# Refining a minibinder against a Sulfobacillus PRC-barrel domain-containing protein

The target is a PRC-barrel domain-containing protein from Sulfobacillus.

Target sequence: MVTRWHLLHLPVSIAGRRGSWGWVDDIYCRWPDAVVEGFSVHTAISRRFVPAEAMRVTPMALLIDTPKYAQKMPRSWWHHRRRQVVSINQPVRDQDDQLVGRVKDFVIDENSLAIHHIVVSRGLLEDLMTGSLLIPAHQFSIDSNGRIKIHPTGAR

Starting binder: HVTREEAIQLIFAINAKVKQVEHRLGPAMEAEFELVFSDLAELLELVRDPDADGEDIKRAFRKLKRELKEVMPGHIHEVEADLRRLKEFVDAQ

All structures here are computed, and each effect on binding is a judgment drawn from a predicted interface, not a measurement.

## Around the target's Trp5 and His9

The starting binder is the first template, and the first design applies H23E. Binder His23, on helix 1, rests against target His9. Predicted binding is about the same, so the template stands. Glu23 still touches target His9 and hydrogen-bonds to His6, while binder Ala41 loses contact with target His42. The gain and loss may offset each other.

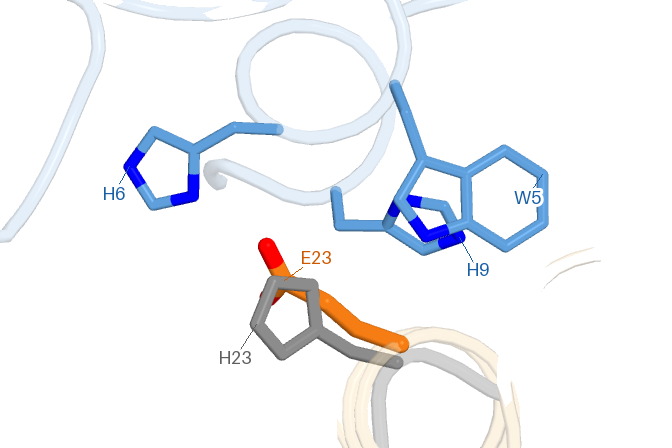
H23E beside target Trp5, His6 and His9, with the old side chain gray, the new one orange and target residues blue. Here and below, any dashes link polar atoms that lie close in one sampled model; only those that persist from model to model count as bonds in the text.

E30Y+R48Y alters helix 2. Binder Glu30 forms a salt bridge with target Arg4 and touches Trp5, while binder Arg48 hydrogen-bonds to the backbone of target Thr43 and Ile45. The pair is predicted to diminish binding sharply and is dropped. No reliable bound arrangement emerges. Tyrosine may be unable to replace arginine's backbone bonds, though either mutation could be responsible.

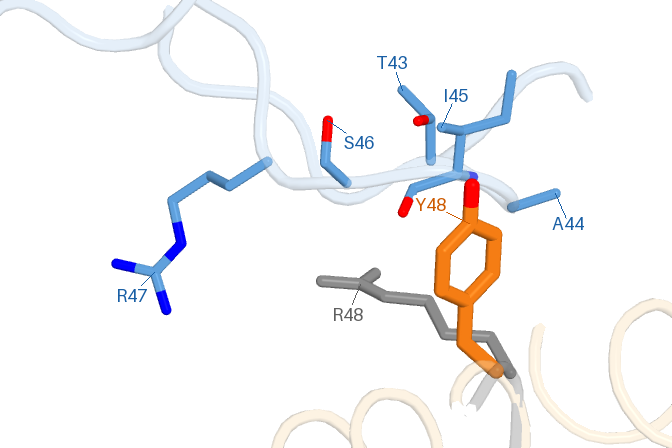
R48Y overlaid on the template's pose, near target Thr43, Ile45 and Ser46.

Next comes P27F+E67R. Binder Pro27, on helix 2, touches target Trp5; binder Glu67, on helix 3, has no consistent target contact. This design is expected to be a stronger binder and becomes the template. Phe27 reaches target Lys104 and Asp105 as well as Trp5, while Arg67 stays out of contact. The ring's broader surface may help, but its effect is not separated from the charge reversal.

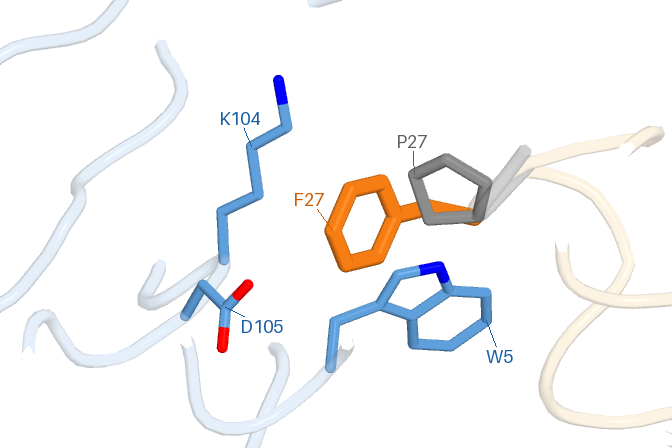
P27F with target Trp5, Lys104 and Asp105.

E22M+F27E replaces that ring along with binder Glu22, which lies against target Trp5 and hydrogen-bonds to His9. Predicted binding is far weaker, and the template is kept. The binder cannot be placed with confidence. Losing a hydrogen bond and putting a carboxylate beside the target's tryptophan are both plausible costs.

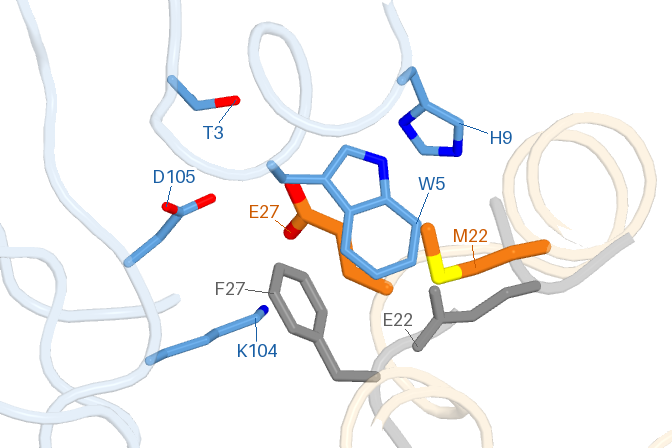
E22M+F27E with target Trp5, His9, Lys104 and Asp105.

## The Trp23 surface and the Trp5 edge

F12L+F27L exchanges two rings for leucines. Binder Phe12, on helix 1, covers target Ser20 through Trp23 and the loop residues Thr43 and Ala44; binder Phe27 meets target Trp5, Lys104 and Asp105. The design is predicted to bind much more weakly and is set aside. Its placement is uncertain. Leucine is hydrophobic but may lack the flat surface needed at position 12, although the second mutation clouds that inference.

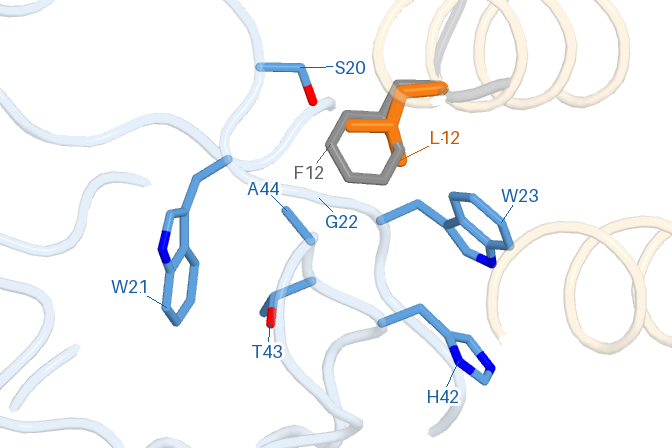
F12L overlaid on the template's pose, near target Trp21, Trp23 and Thr43.

E30R+D56A removes two acidic side chains. Binder Glu30 pairs with target Arg4 and touches Trp5, whereas binder Asp56, on helix 3, makes no lasting contact. The combination is predicted to boost binding and becomes the template. Arg30 keeps target Trp5 but gives up the salt bridge, and binder Phe27 trades target Asp105 for Ile88. Ala56 remains off the interface. The bridge appears dispensable, but the contacts do not clearly explain the gain.

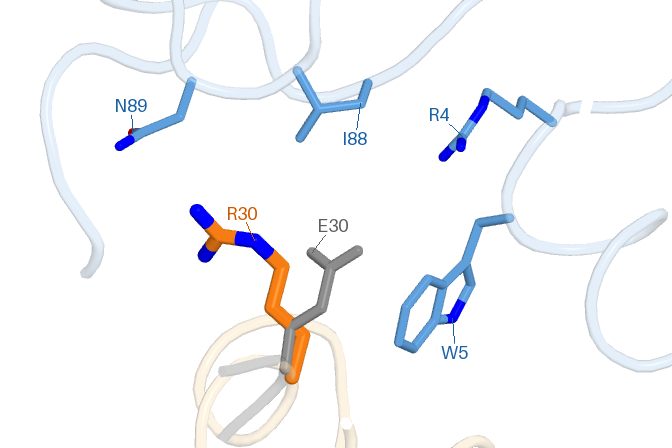
E30R with target Arg4, Trp5 and Ile88.

In H23L+F27P, the outgoing binder His23 touches target His9, and binder Phe27 touches target Trp5, Ile88 and Lys104. Predicted binding is essentially unchanged, as is the template. Pro27 retains only target Trp5, while Leu23 meets both target Trp5 and His9. Either leucine compensates for the missing ring, or the ring contributes little.

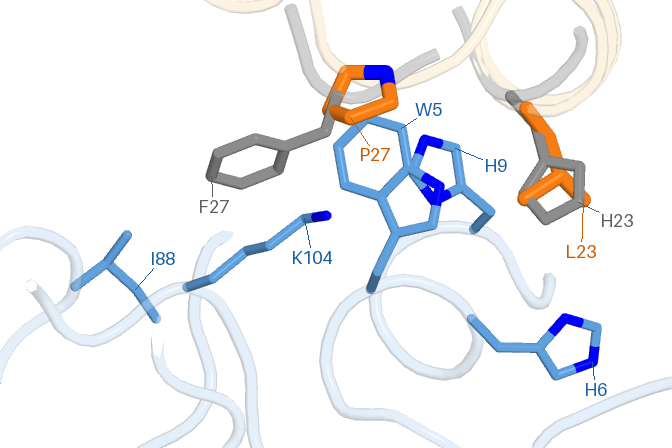
H23L+F27P with target Trp5, His9, Ile88 and Lys104.

F12H+R48E changes the binder's ring on the target Trp23 surface and its arginine at the backbone of target Thr43 and Ile45. The result is expected to be a far weaker binder and is not kept. No dependable complex is predicted. Histidine is more polar than phenylalanine, and glutamate cannot donate hydrogen bonds to backbone carbonyls, so both may contribute.

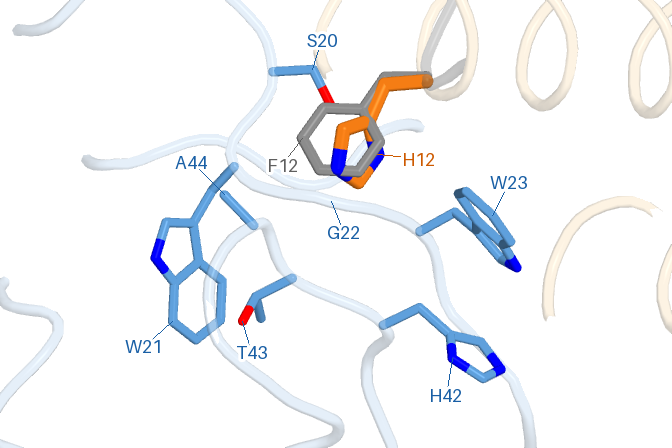
F12H overlaid on the template's pose, near target Trp21, Trp23 and Ala44.

E22Y+L44T replaces binder Glu22, which contacts target Trp5 and His9, and binder Leu44, which leans on target Trp23 from helix 2. Predicted binding is weaker, so the template stays. Tyr22 only grazes target Trp5, and Thr44 scarcely reaches target Trp23 and Thr43. Binder Lys19 also shifts from target Trp23 toward Trp5 and His6. Thinner hydrophobic cover on Trp23 is one possible cause.

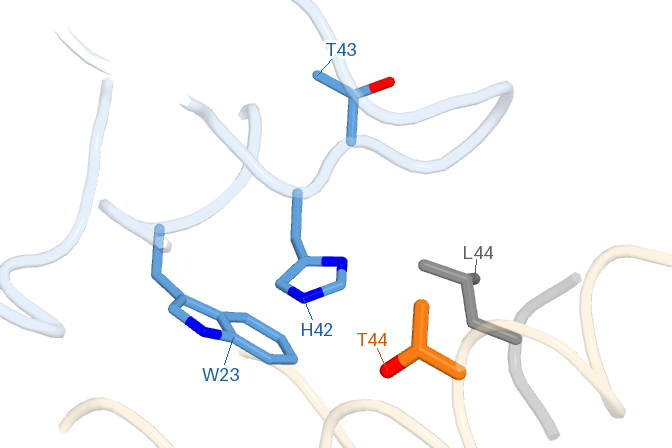
L44T with target Trp23, His42 and Thr43.

N15R+F27D involves both target tryptophans: binder Asn15 touches Trp23, and binder Phe27 touches Trp5, along with Ile88 and Lys104. These mutations are predicted to diminish binding greatly and are discarded. Yet Arg15 adds a hydrogen bond to the backbone of target His9, and Asp27 forms a salt bridge with target Lys104. Such polar contacts may not repay the cost of drawing charged groups out of water.

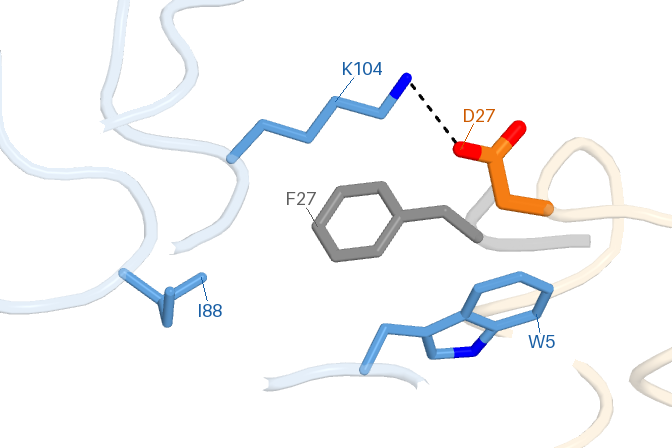
F27D with target Trp5, Ile88 and Lys104.

F12W alone enlarges the binder ring that spans target Ser20 through Trp23, Thr43 and Ala44. The design is predicted to bind far more weakly, and Phe12 is retained. With no trustworthy placement, the new contacts are unknown, but the indole is probably too bulky or differently shaped for this site. Aromatic character alone does not suffice.

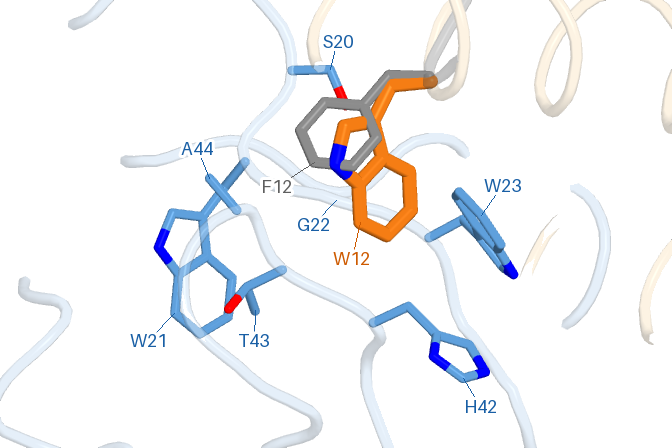
F12W overlaid on the template's pose, near target Gly22, Trp23 and Thr43.

## The rim by target His6 and His9

H23M+F27P again replaces binder His23, against target His9, and binder Phe27, against target Trp5, Ile88 and Lys104. Predicted binding holds about level, and the template is retained. Met23 stretches across target Trp5, His6 and His9, while Pro27 touches only Trp5. Like leucine, methionine may make up for whatever the ring supplied.

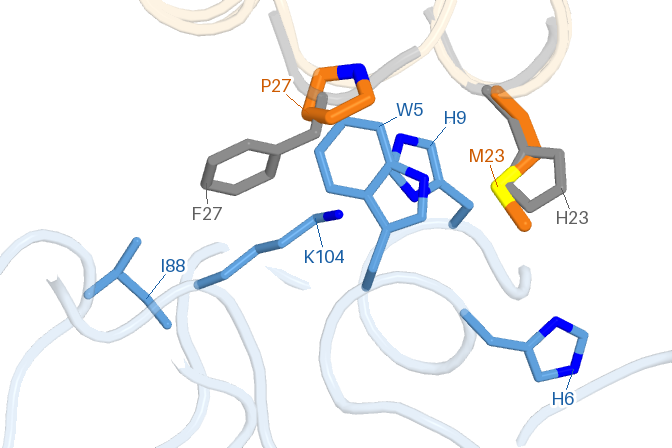
H23M+F27P with target Trp5, His6, His9 and Lys104.

H23R changes only the binder histidine beside target His9. The design is expected to bind about as well and is not adopted. Arg23 keeps the same contact, suggesting that this position tolerates varied size and charge.

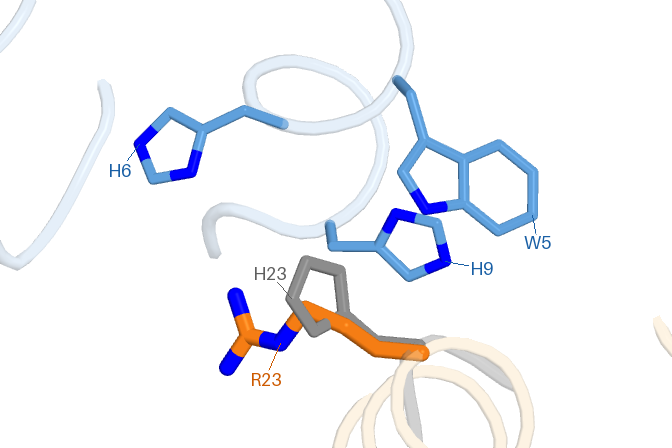
H23R with target Trp5, His6 and His9.

## The target's Trp23 strand and Thr43 loop

F12L+R48K makes conservative exchanges at binder Phe12, on the target Trp23 surface, and binder Arg48, on the target loop from Thr43 to Ser46. Predicted binding is much weaker, and neither is kept. The complex has no well-defined arrangement. Leucine may underfill the site, and lysine keeps the charge but lacks arginine's planar array of hydrogen-bond donors.

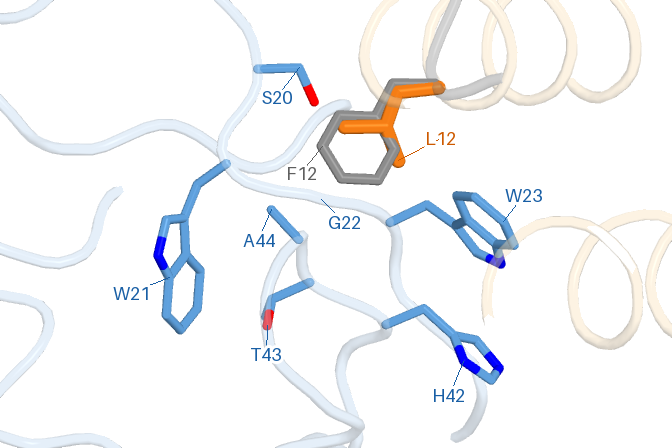
F12L overlaid on the template's pose, near target Trp23, Thr43 and Ala44.

F12A+K19L removes the same ring and replaces binder Lys19, which hydrogen-bonds to the backbone of target Leu8 and Val24 and lies along His9 and Trp23. This is expected to be a much weaker binder, leaving the template in place. No convincing complex forms in the prediction. Alanine likely leaves a gap and leucine's side chain cannot hydrogen-bond, but their shares of the loss are unknown.

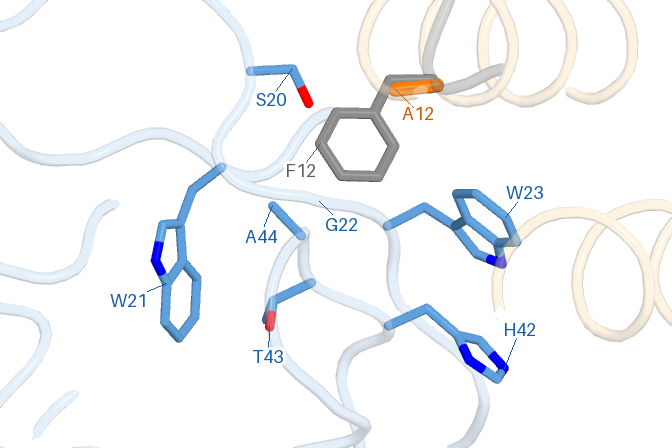
F12A overlaid on the template's pose, near target Trp21, Gly22 and Trp23.

A41G deletes the methyl group of binder Ala41, which touches target His42 from helix 2. The design is predicted to bind more tightly and becomes the template. Gly41 only brushes target Trp23 and His42. Binder Asn15 gains a hydrogen bond to the backbone of target His9, while binder Glu22 loses its bond to that residue. Binder Lys19 leaves target Trp23 and Val24 for the backbone of Trp5 and His6. Removing the methyl may let the helices settle more favorably, though similar shifts also accompany designs with weaker predicted binding.

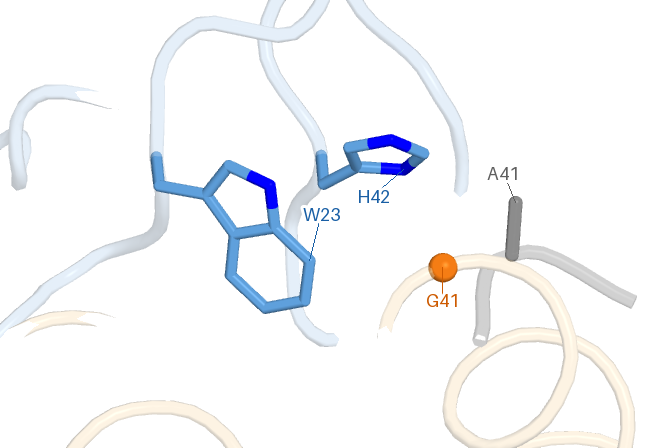
A41G with target Trp23 and His42.

## The interface as a whole

The best design carries P27F+E30R+A41G+D56A+E67R and is predicted to bind far more tightly than the starting binder.

Final sequence: HVTREEAIQLIFAINAKVKQVEHRLGFAMRAEFELVFSDLGELLELVRDPDADGEAIKRAFRKLKRRLKEVMPGHIHEVEADLRRLKEFVDAQ

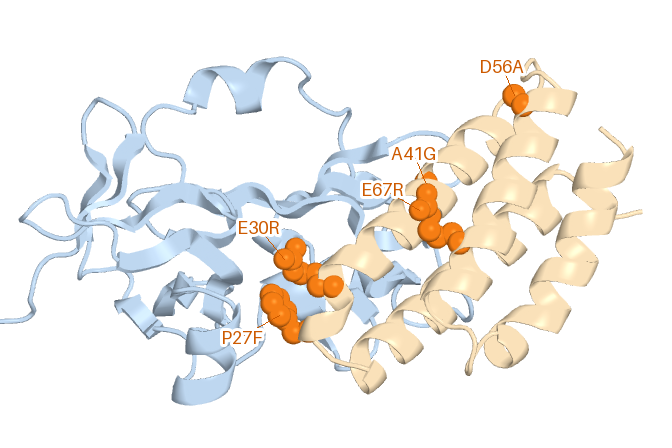
The final complex, with the target pale blue, the binder pale orange and side chains that differ from the start as orange spheres.

The predictions favor a hydrophobic core around target Trp23, built from binder Ile11, Phe12, Leu40 and Leu44, with glycine preferred to alanine at position 41. Phenylalanine at 12 is the clearest preference: every design replacing it has far weaker predicted binding, although only tryptophan is tested alone.

Around that core, the favored design offers hydrogen bonds to the target's backbone: binder Asn15 to His9, binder Lys19 to Trp5, His6 and Leu8, and binder Arg48 to Thr43. These side chains appear worth keeping, though each is changed only in combination. Binder Glu22, Phe27 and Arg30 cover target Trp5. Binder position 23 is permissive, and proline serves at 27 when paired with leucine or methionine at 23.

The predictions argue against changing the binder's ring at 12 and, less certainly, against replacing Arg48, shortening Leu44 to threonine or placing an acidic side chain at 27.